Mutating a nanobody against a DUF4325 domain-containing protein

The target is a DUF4325 domain-containing protein from bacteria of the candidate phyla, and the sequence used may be just one domain of it. The site spans helical surface, rich in charged side chains, and neighbouring strand and loop residues.

Target sequence: MENTVKIKKRYLFFRKEAKKILRDIFKIKNEQKNLKNIYLDFLQVAFISRSFSDELLNTINYLESQGVLVDIINLKPNLKKLINRVEKIKEKIQKETGLGVVDK

Starting nanobody: QVQLVESGGGLVQAEGSLRLSCLVSGDVPDILWMGWYRQAPGKQREFVARISGEGATYYADSVRGRFTISKDNSKKTLYLQMGSLQPEDTAVYYCRLDRDRTYWGQGTQVTVSS

Computed backbone of the complex, before any changes:
């Protein structure tokens, strides 16, 4: 699909890798006016860190604030569970402090 | 097997209010995210709001402050309370649920007249 960002790395450790995904998305949006639906294809991904996951969630939340539908496809179940756990921790911190993401 | 059925759409005047419901049928033990999306004629489907398993809510800037997403786990129902409706909110509204895969409802039409 032309609106798909295929994640080529097998291991994702760093926040900068999630930020690169955002830049790749903006490249697609710049080429396809008013793109509102993006697929992130995790087929090749075997591992993600908690730091990457936290920044990925920031990226998704930002895109959603702009009305963009983000669909994560081919994500392995254990990685999905990790993202959910990171989101839960992130949300708990936000509720308790009234702030966004704090240091990880 | 999971099915999503939206209801509550209709015709409403600008500045009016409407409450959408999405009934979730089937066994859904591992719900990740639930949300509302919309598609106007000739437009791409876009994000409106979602609610996490822990109850945190997220909104598109275009609806923040006017729309409220909520859920009732006992009734297996997701809600979207829409206030201060404008003609640009006219669309088919879809319920979405993410667990093992993504599930979509068939949609409910919301039409806002001026």
């Amino acid at each position: 699909m032309e609106n798909t960002v295929k994640i080529k790395k097998r291991y994702l450790f760093f926040r900068k890798e999630a930020k690169k995904i955002l830049r790749d998305i903006f490249k697609i949006k710049n080429e396809q006016k008013n793109l509102k639906n993006i697929y992130l294809d995790f087929l090749q991904v075997a591992f993600i860190s908690r730091s990457f996951s936290d920044e990925l969630l920031n990226t998704i939340n930002y895109l959603e604030s702009q009305g963009v539908l983000v669909d994560i496809i081919n994500l392995k179940p254990n990685l999905k569970k990790l993202i959910n756990r990171v989101e839960k921790i992130k949300e708990k911190i936000q509720k308790e402090t009234g702030l966004g993401v704090v240091d990880k | 097997q999971v099915q999503l059925v939206e209801s509550g759409g209709g015709l409403v005047q600008a500045e009016g209010s409407l409450r959408l419901s999405c009934l979730v049928s089937g066994d859904v033990p591992d719900i990740l995210w639930m949300g509302w999306y919309r598609q106007a004629p000739g437009k791409q489907r876009e994000f409106v709001a979602r609610i996490s398993g822990e109850g945190a809510t997220y909104y598109a800037d275009s609806v923040r402050g006017r729309f409220t997403i909520s859920k009732d786990n006992s009734k297996k129902t997701l809600y979207l309370q829409m206030g201060s409706l404008q003609p640009e909110d006219t669309a088919v509204y879809y319920c979405r649920l993410d667990r093992d895969r993504t599930y979509w409802g068939q949609g409910t039409q919301v039409t806002v007249s001026s």

Residues are numbered sequentially along each chain, not by an antibody scheme. All structures and binding effects here are computed predictions, and none has been measured. Each mutant is made from, and compared with, the best design so far, called the parent sequence.

The first mutant has phenylalanine in place of Tyr58, a CDR2 residue that touches the target's Asn61 and hydrogen-bonds to its Glu91. This is predicted to strengthen binding, and the mutant becomes the parent sequence. The pose shifts, the ring lies against the target's Glu87, Lys90 and Glu91, and CDR1 gains backbone hydrogen bonds to target Lys80 and Asn84. Losing the hydroxyl may let the nanobody settle into a better position.

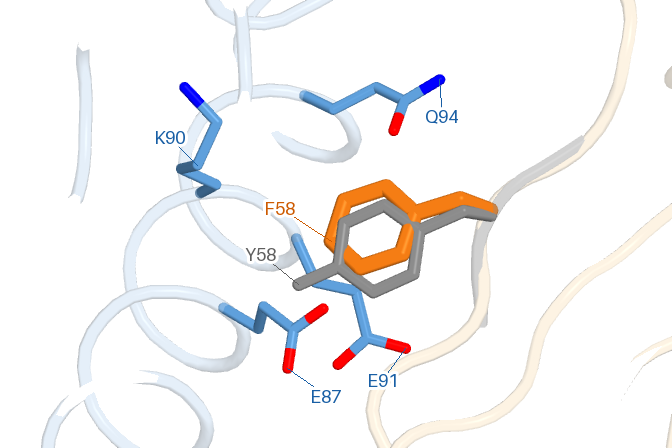
Phenylalanine (orange) in place of Tyr58 (gray, overlaid on the new pose), with target residues Glu87, Lys90, Glu91 and Gln94 in blue. Throughout, dashed lines are the polar contacts of just the one model drawn; some don't hold up in repeat predictions, and the text doesn't count them.

In CDR1, phenylalanine goes in place of Leu32, which rests on the target's Lys80 and Ile83 and makes a backbone hydrogen bond to its Asn84. Predicted binding is about the same, so leucine stays. The ring also reaches target Ile72 and Leu75, but the binder's Asp30 loses its backbone bond to Lys80, and the gains and losses may cancel.

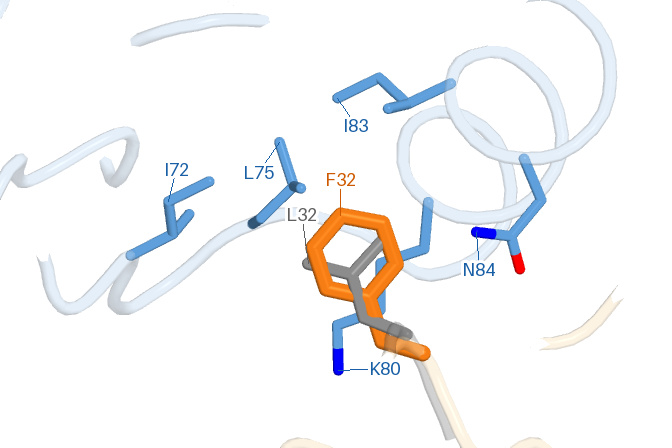
Phenylalanine in place of Leu32, with target Ile72, Leu75, Lys80, Ile83 and Asn84.

Next comes aspartate in place of Ser52, a CDR2 residue lying against the target's Glu87. The mutant is expected to be a much weaker binder and is dropped. It has no reliable pose, though setting a carboxylate beside a glutamate is a plausible cause.

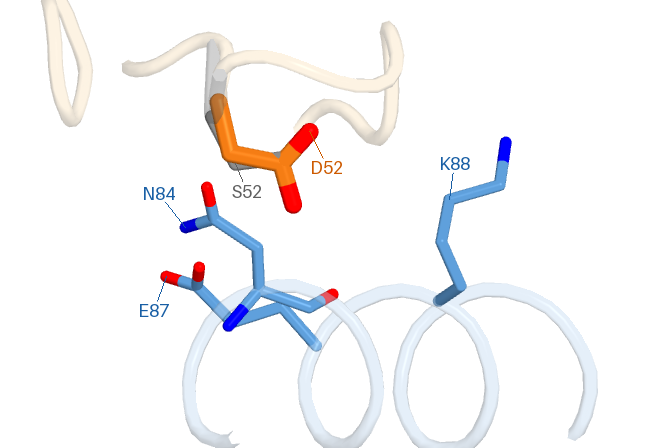
Aspartate in place of Ser52, overlaid on the parent's pose near target Asn84, Glu87 and Lys88.

Two CDR2 mutations come together, leucine in place of Arg50 and alanine in place of Gly55. The arginine hydrogen-bonds to the target's Asn61 and forms a salt bridge with its Glu87, while the glycine only grazes target Lys88 and Glu91. The modelled interaction gets far weaker, and the parent sequence stands. No dependable placement emerges. Leucine cannot make the arginine's polar bonds, but alanine might also strain the loop.

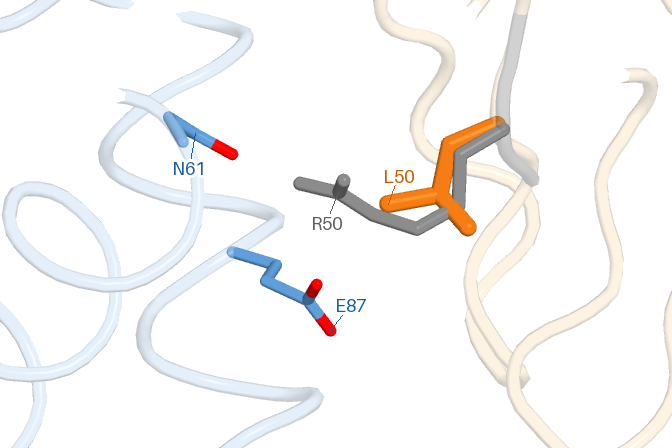
Leucine in place of Arg50, overlaid on the parent's pose near target Asn61 and Glu87.

With valine in place of Ser52, the binder's side chain next to target Glu87 becomes branched and nonpolar. This is expected to hurt badly, and serine stays. The pose is uncertain. Since valine is uncharged, repulsion cannot be the whole story here, and the position may have little room or need its hydroxyl.

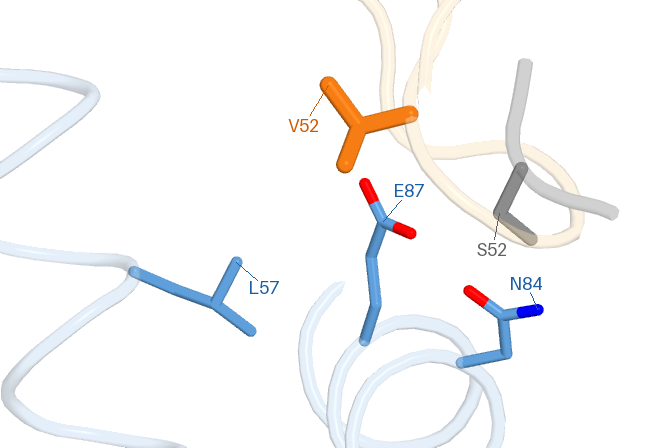
Valine in place of Ser52, with target Leu57, Asn84 and Glu87.

In CDR3, a mutant carries serine in place of Arg99 and valine in place of Thr102. The arginine makes a backbone hydrogen bond to the target's Lys80, and the threonine just brushes its Asp71. The modelled interaction gets stronger, and both mutations enter the parent sequence. Ser99 keeps the backbone bond, Val102 sits against Asp71, and the binder's Asp30 now meets target Pro77. Less positive charge near Lys80 or a closer fit at Asp71 could be responsible, and this mutant cannot separate the two.

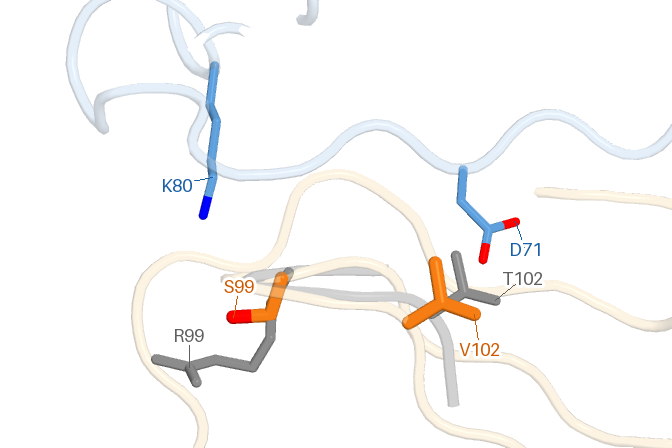
Serine in place of Arg99 and valine in place of Thr102, with target Asp71 and Lys80.

Aspartate in place of Phe58 removes the CDR2 ring that now leans on the target's Glu87 and Lys90. It is predicted to weaken binding sharply and is set aside. The nanobody cannot be placed with confidence, perhaps because a broad contact is lost and a negative charge arrives near target Glu87 and Glu91.

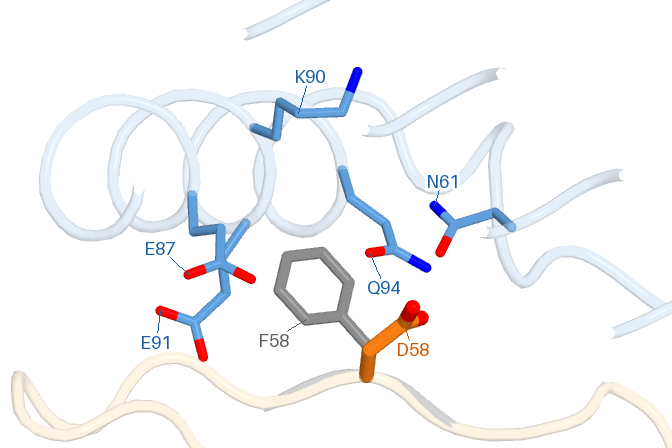
Aspartate in place of Phe58, overlaid on the parent's pose near target Asn61, Glu87, Lys90 and Glu91.

The next mutant has asparagine in place of Trp33 in CDR1 and glutamate in place of Arg50 in CDR2. The tryptophan contacts the target's Ile72 and hydrogen-bonds to its Glu87, and the arginine bonds to target Asn61 and Glu87. A far weaker binder is expected, so neither mutation is kept. There is no trustworthy pose. Losing the large ring or reversing the charge that faces Glu87 could each be enough.

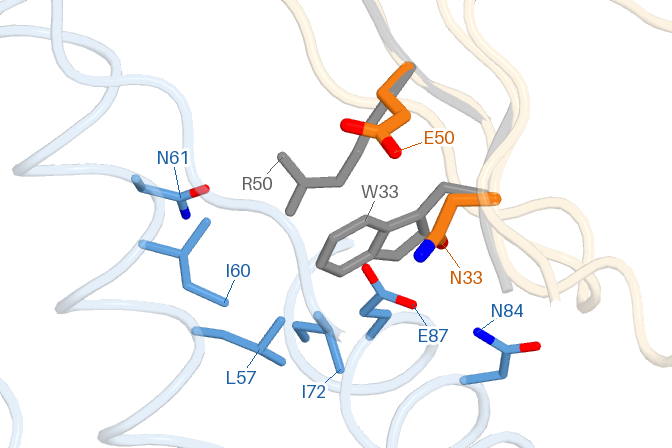
Asparagine in place of Trp33 and glutamate in place of Arg50, overlaid on the parent's pose near target Leu57, Asn61, Ile72 and Glu87.

Threonine in place of Val102 restores the starting residue in CDR3, where valine touches the target's Asp71. The modelled interaction gets weaker, and valine remains. Threonine touches Asp71 too, so the contacts do not explain the difference. The result does show that valine contributes in the Ser99 background, while the serine's own share is unknown.

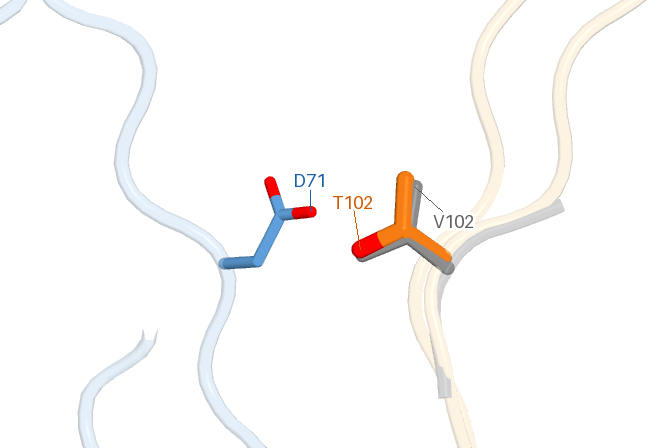
Threonine in place of Val102, with target Asp71.

Lysine in place of Leu32 is paired with valine in place of Thr57. The CDR1 leucine lies on the target's Lys80 and Ile83, and the CDR2 threonine hydrogen-bonds to target Glu91 through both backbone and side chain. The pair is expected to hurt greatly and is discarded. With no reliable pose, the candidate causes are a positive charge beside Lys80 and the loss of the hydroxyl that serves Glu91.

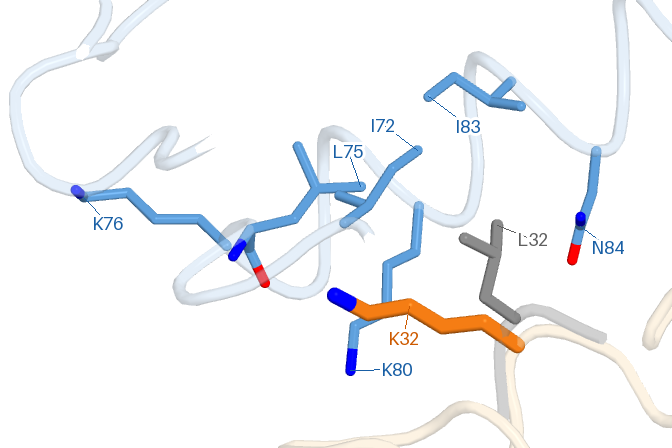
Lysine in place of Leu32, overlaid on the parent's pose near target Ile72, Leu75, Lys80 and Ile83.

Another mutant puts tyrosine in place of Glu54, which lies in CDR2 along the target's Asn84 and Lys88. Binding is predicted to be essentially unchanged, and the parent sequence is retained. The ring extends the contact to target Lys81 and Arg85 without evident benefit, which suggests that neither extra surface nor negative charge is decisive here.

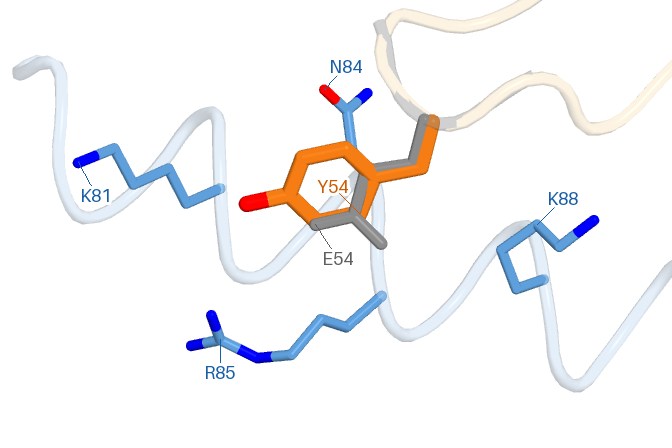
Tyrosine in place of Glu54, with target Lys81, Asn84, Arg85 and Lys88.

Threonine in place of Ser52 is combined with arginine in place of Glu54. In this parent, the serine only skims the target's Asn84 and Glu87, and the glutamate contacts its Asn84 and Lys88. The mutant is expected to be a much weaker binder and goes no further. Thr52 meets Glu87, and Arg54 lies against target Asn84, Arg85 and Lys88. Like charges may repel at 54, or the branched threonine may crowd 52, as valine may have done.

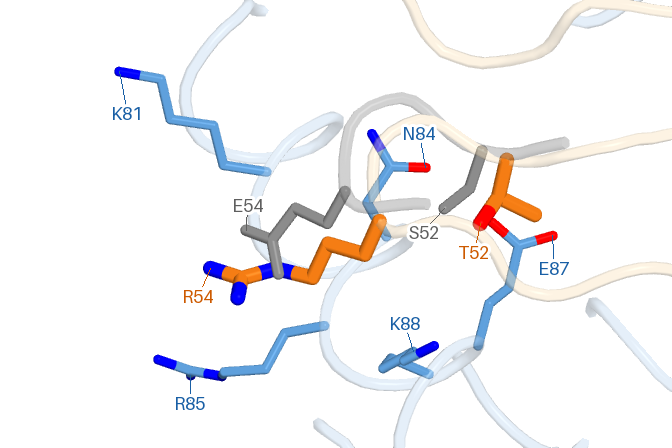
Threonine in place of Ser52 and arginine in place of Glu54, with target Asn84, Arg85, Glu87 and Lys88.

Then come glutamine in place of Leu32 and isoleucine in place of Glu54, changing the binder's contacts with target Lys80 and Ile83 and with target Asn84 and Lys88, respectively. Together they are predicted to weaken binding severely, and both are dropped. The pose is unresolved. A polar amide may suit the surface at Ile83 poorly, but isoleucine's part cannot be ruled out.

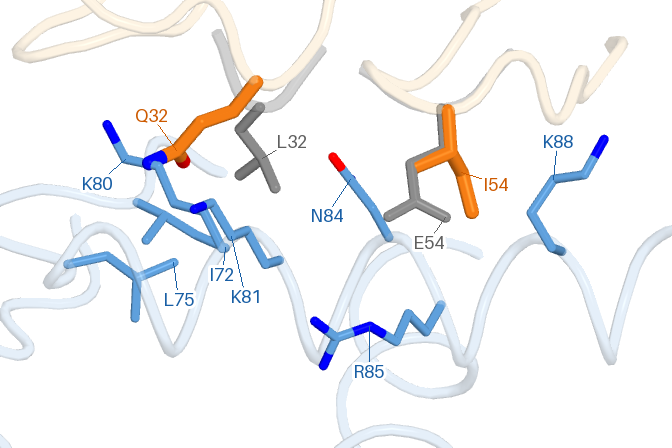
Glutamine in place of Leu32 and isoleucine in place of Glu54, overlaid on the parent's pose near target Leu75, Lys80, Asn84 and Lys88.

A further mutant has phenylalanine in place of Ser52 and serine in place of Arg96. Ser52 lightly touches the target's Asn84 and Glu87, while Arg96 in CDR3 forms a salt bridge with target Asp71 and a hydrogen bond to the backbone of Val70. The modelled interaction gets much weaker, leaving the parent sequence as it is. No convincing pose is found. The ring may not fit, and serine cannot replace the arginine's salt bridge, so either mutation could be at fault.

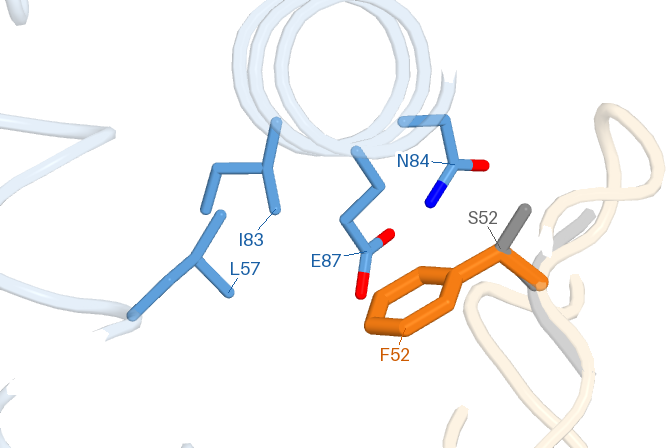
Phenylalanine in place of Ser52, overlaid on the parent's pose near target Leu57, Ile83, Asn84 and Glu87.

Arginine in place of Leu32 changes only the CDR1 side chain resting on the target's Lys80 and Ile83. It is expected to hurt a great deal, and leucine is kept. The placement is again unreliable. A positive charge probably sits badly between a lysine and nonpolar surface, and this time no second mutation clouds the result.

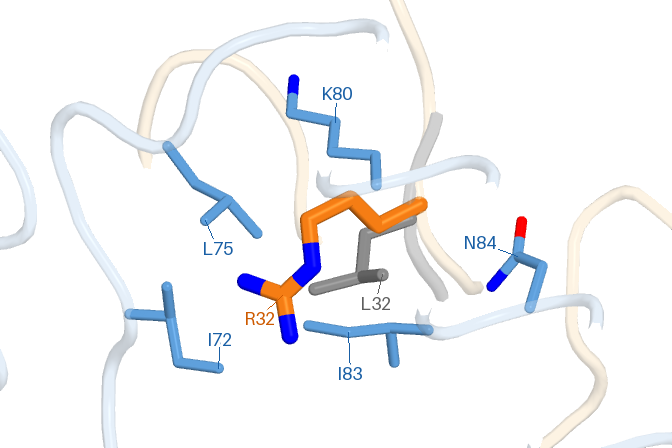
Arginine in place of Leu32, overlaid on the parent's pose near target Ile72, Leu75, Lys80 and Ile83.

Histidine in place of Phe58 alters the CDR2 ring lying against the target's Glu87 and Lys90. This mutant is expected to be a stronger binder and becomes the parent sequence. His58 contacts target Asn61 instead, and the binder's framework Phe47 meets target Glu64. A compact polar ring may suit these polar surroundings, although the starting tyrosine also touched Asn61, so that contact alone is no explanation.

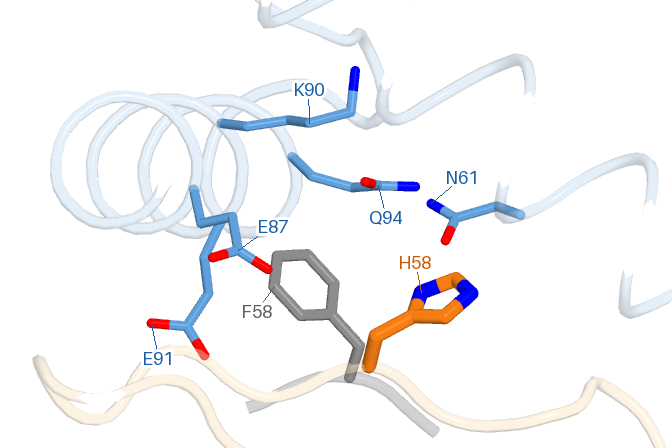
Histidine in place of Phe58, with target Asn61, Glu87, Lys90 and Glu91.

With proline in place of Leu32, CDR1 changes where it touches the target's Lys80 and Ile83 and makes its backbone bond to Asn84. The modelled interaction gets far weaker, and the mutation is rejected. The pose shifts, Pro32 holds no lasting contact, and the binder's Asp30 loses target Pro77 and Lys80. New salt bridges to target Lys36 and Glu64 do not compensate. Proline's rigid backbone probably distorts the loop.

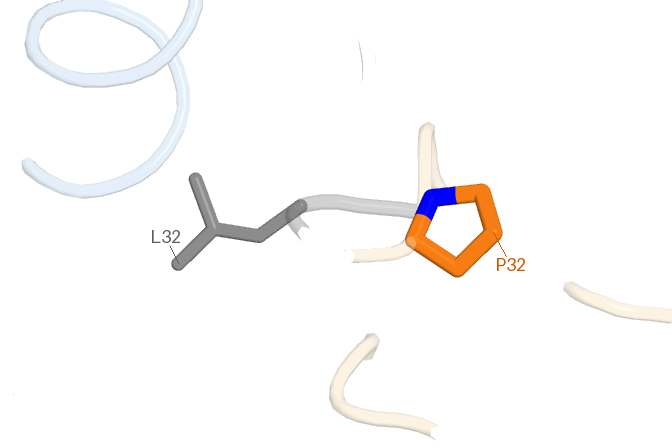
Proline in place of Leu32, with the parent overlaid on the new pose and no target residue near enough to draw.

In CDR2, asparagine goes in place of Gly53, whose backbone hydrogen-bonds to the target's Asn84. This is expected neither to help nor to hurt appreciably, and glycine stays. Asn53 only grazes Asn84, while the binder's Arg50 gains a salt bridge with target Glu64, possibly an even trade.

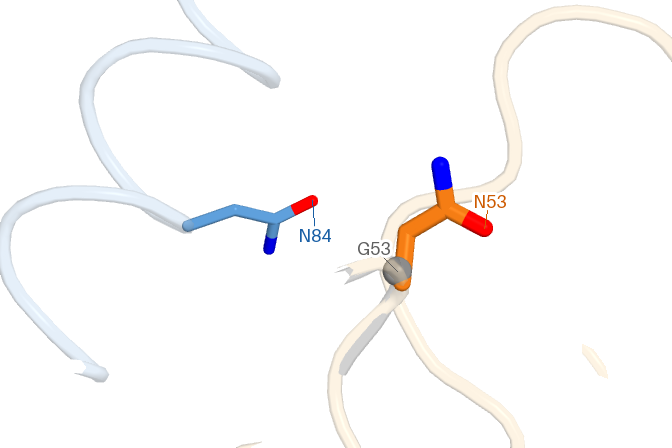
Asparagine in place of Gly53, with target Asn84.

Glutamine in place of Glu54 removes the binder's charge beside the target's Asn84 and Lys88. The modelled interaction stays about level, and the parent sequence is unchanged. Gln54 also touches target Arg85, while the binder's Trp33 loses contact with target Leu57. As with tyrosine, the negative charge appears dispensable.

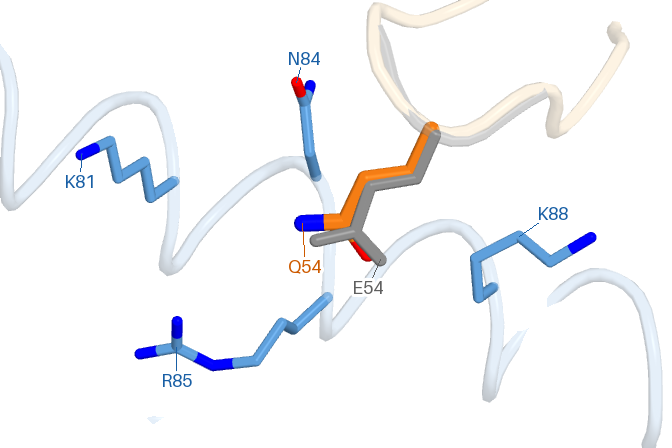
Glutamine in place of Glu54, with target Lys81, Asn84, Arg85 and Lys88.

The best design overall carries histidine in place of Tyr58, serine in place of Arg99 and valine in place of Thr102. It is expected to be a much stronger binder than the starting nanobody, and its interface is predicted with confidence.

Final nanobody: QVQLVESGGGLVQAEGSLRLSCLVSGDVPDILWMGWYRQAPGKQREFVARISGEGATHYADSVRGRFTISKDNSKKTLYLQMGSLQPEDTAVYYCRLDSDRVYWGQGTQVTVSS

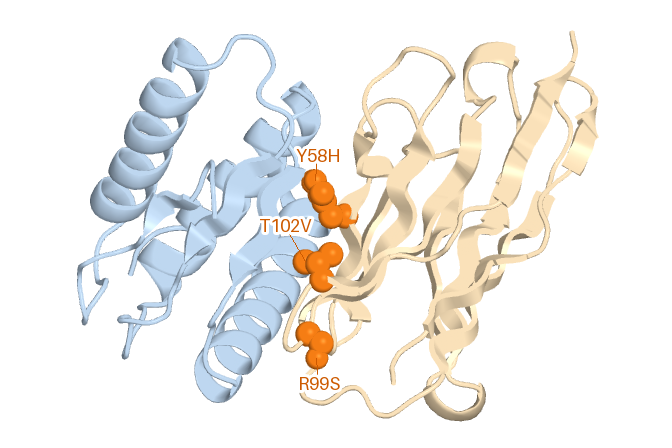
The final complex, with the target pale blue, the binder pale orange and the side chains that differ from the start as orange spheres.

Against this target, the predictions favor a sizeable nonpolar side chain at binder position 32, leucine or phenylalanine, resting on target Lys80 and Ile83. They favor a small serine at 52, histidine over phenylalanine and phenylalanine over tyrosine at 58, and valine over threonine at 102. Position 54 accepts glutamate, glutamine or tyrosine, and 53 accepts glycine or asparagine. At 99, the backbone bond to target Lys80 forms with either serine or arginine.

Much of the remaining interface comes from the binder's Trp33 on target Leu57, Ile60, Ile72 and Glu87, Arg50 bonded to Asn61 and Glu87, Thr57 bonded to Glu91, and Arg96 paired with Asp71. These look worth keeping, though each is changed only alongside another mutation. Framework residues Tyr37, Arg45, Phe47 and Trp104 add contacts around target Glu64 and Leu69.

The predictions disfavor arginine or proline at 32, aspartate or valine at 52, and aspartate at 58. Double mutants also cast suspicion on lysine or glutamine at 32, other larger residues at 52, and arginine or isoleucine at 54. More broadly, they argue against setting a charge beside a like charge on the target, or adding bulk just to reach more of its surface.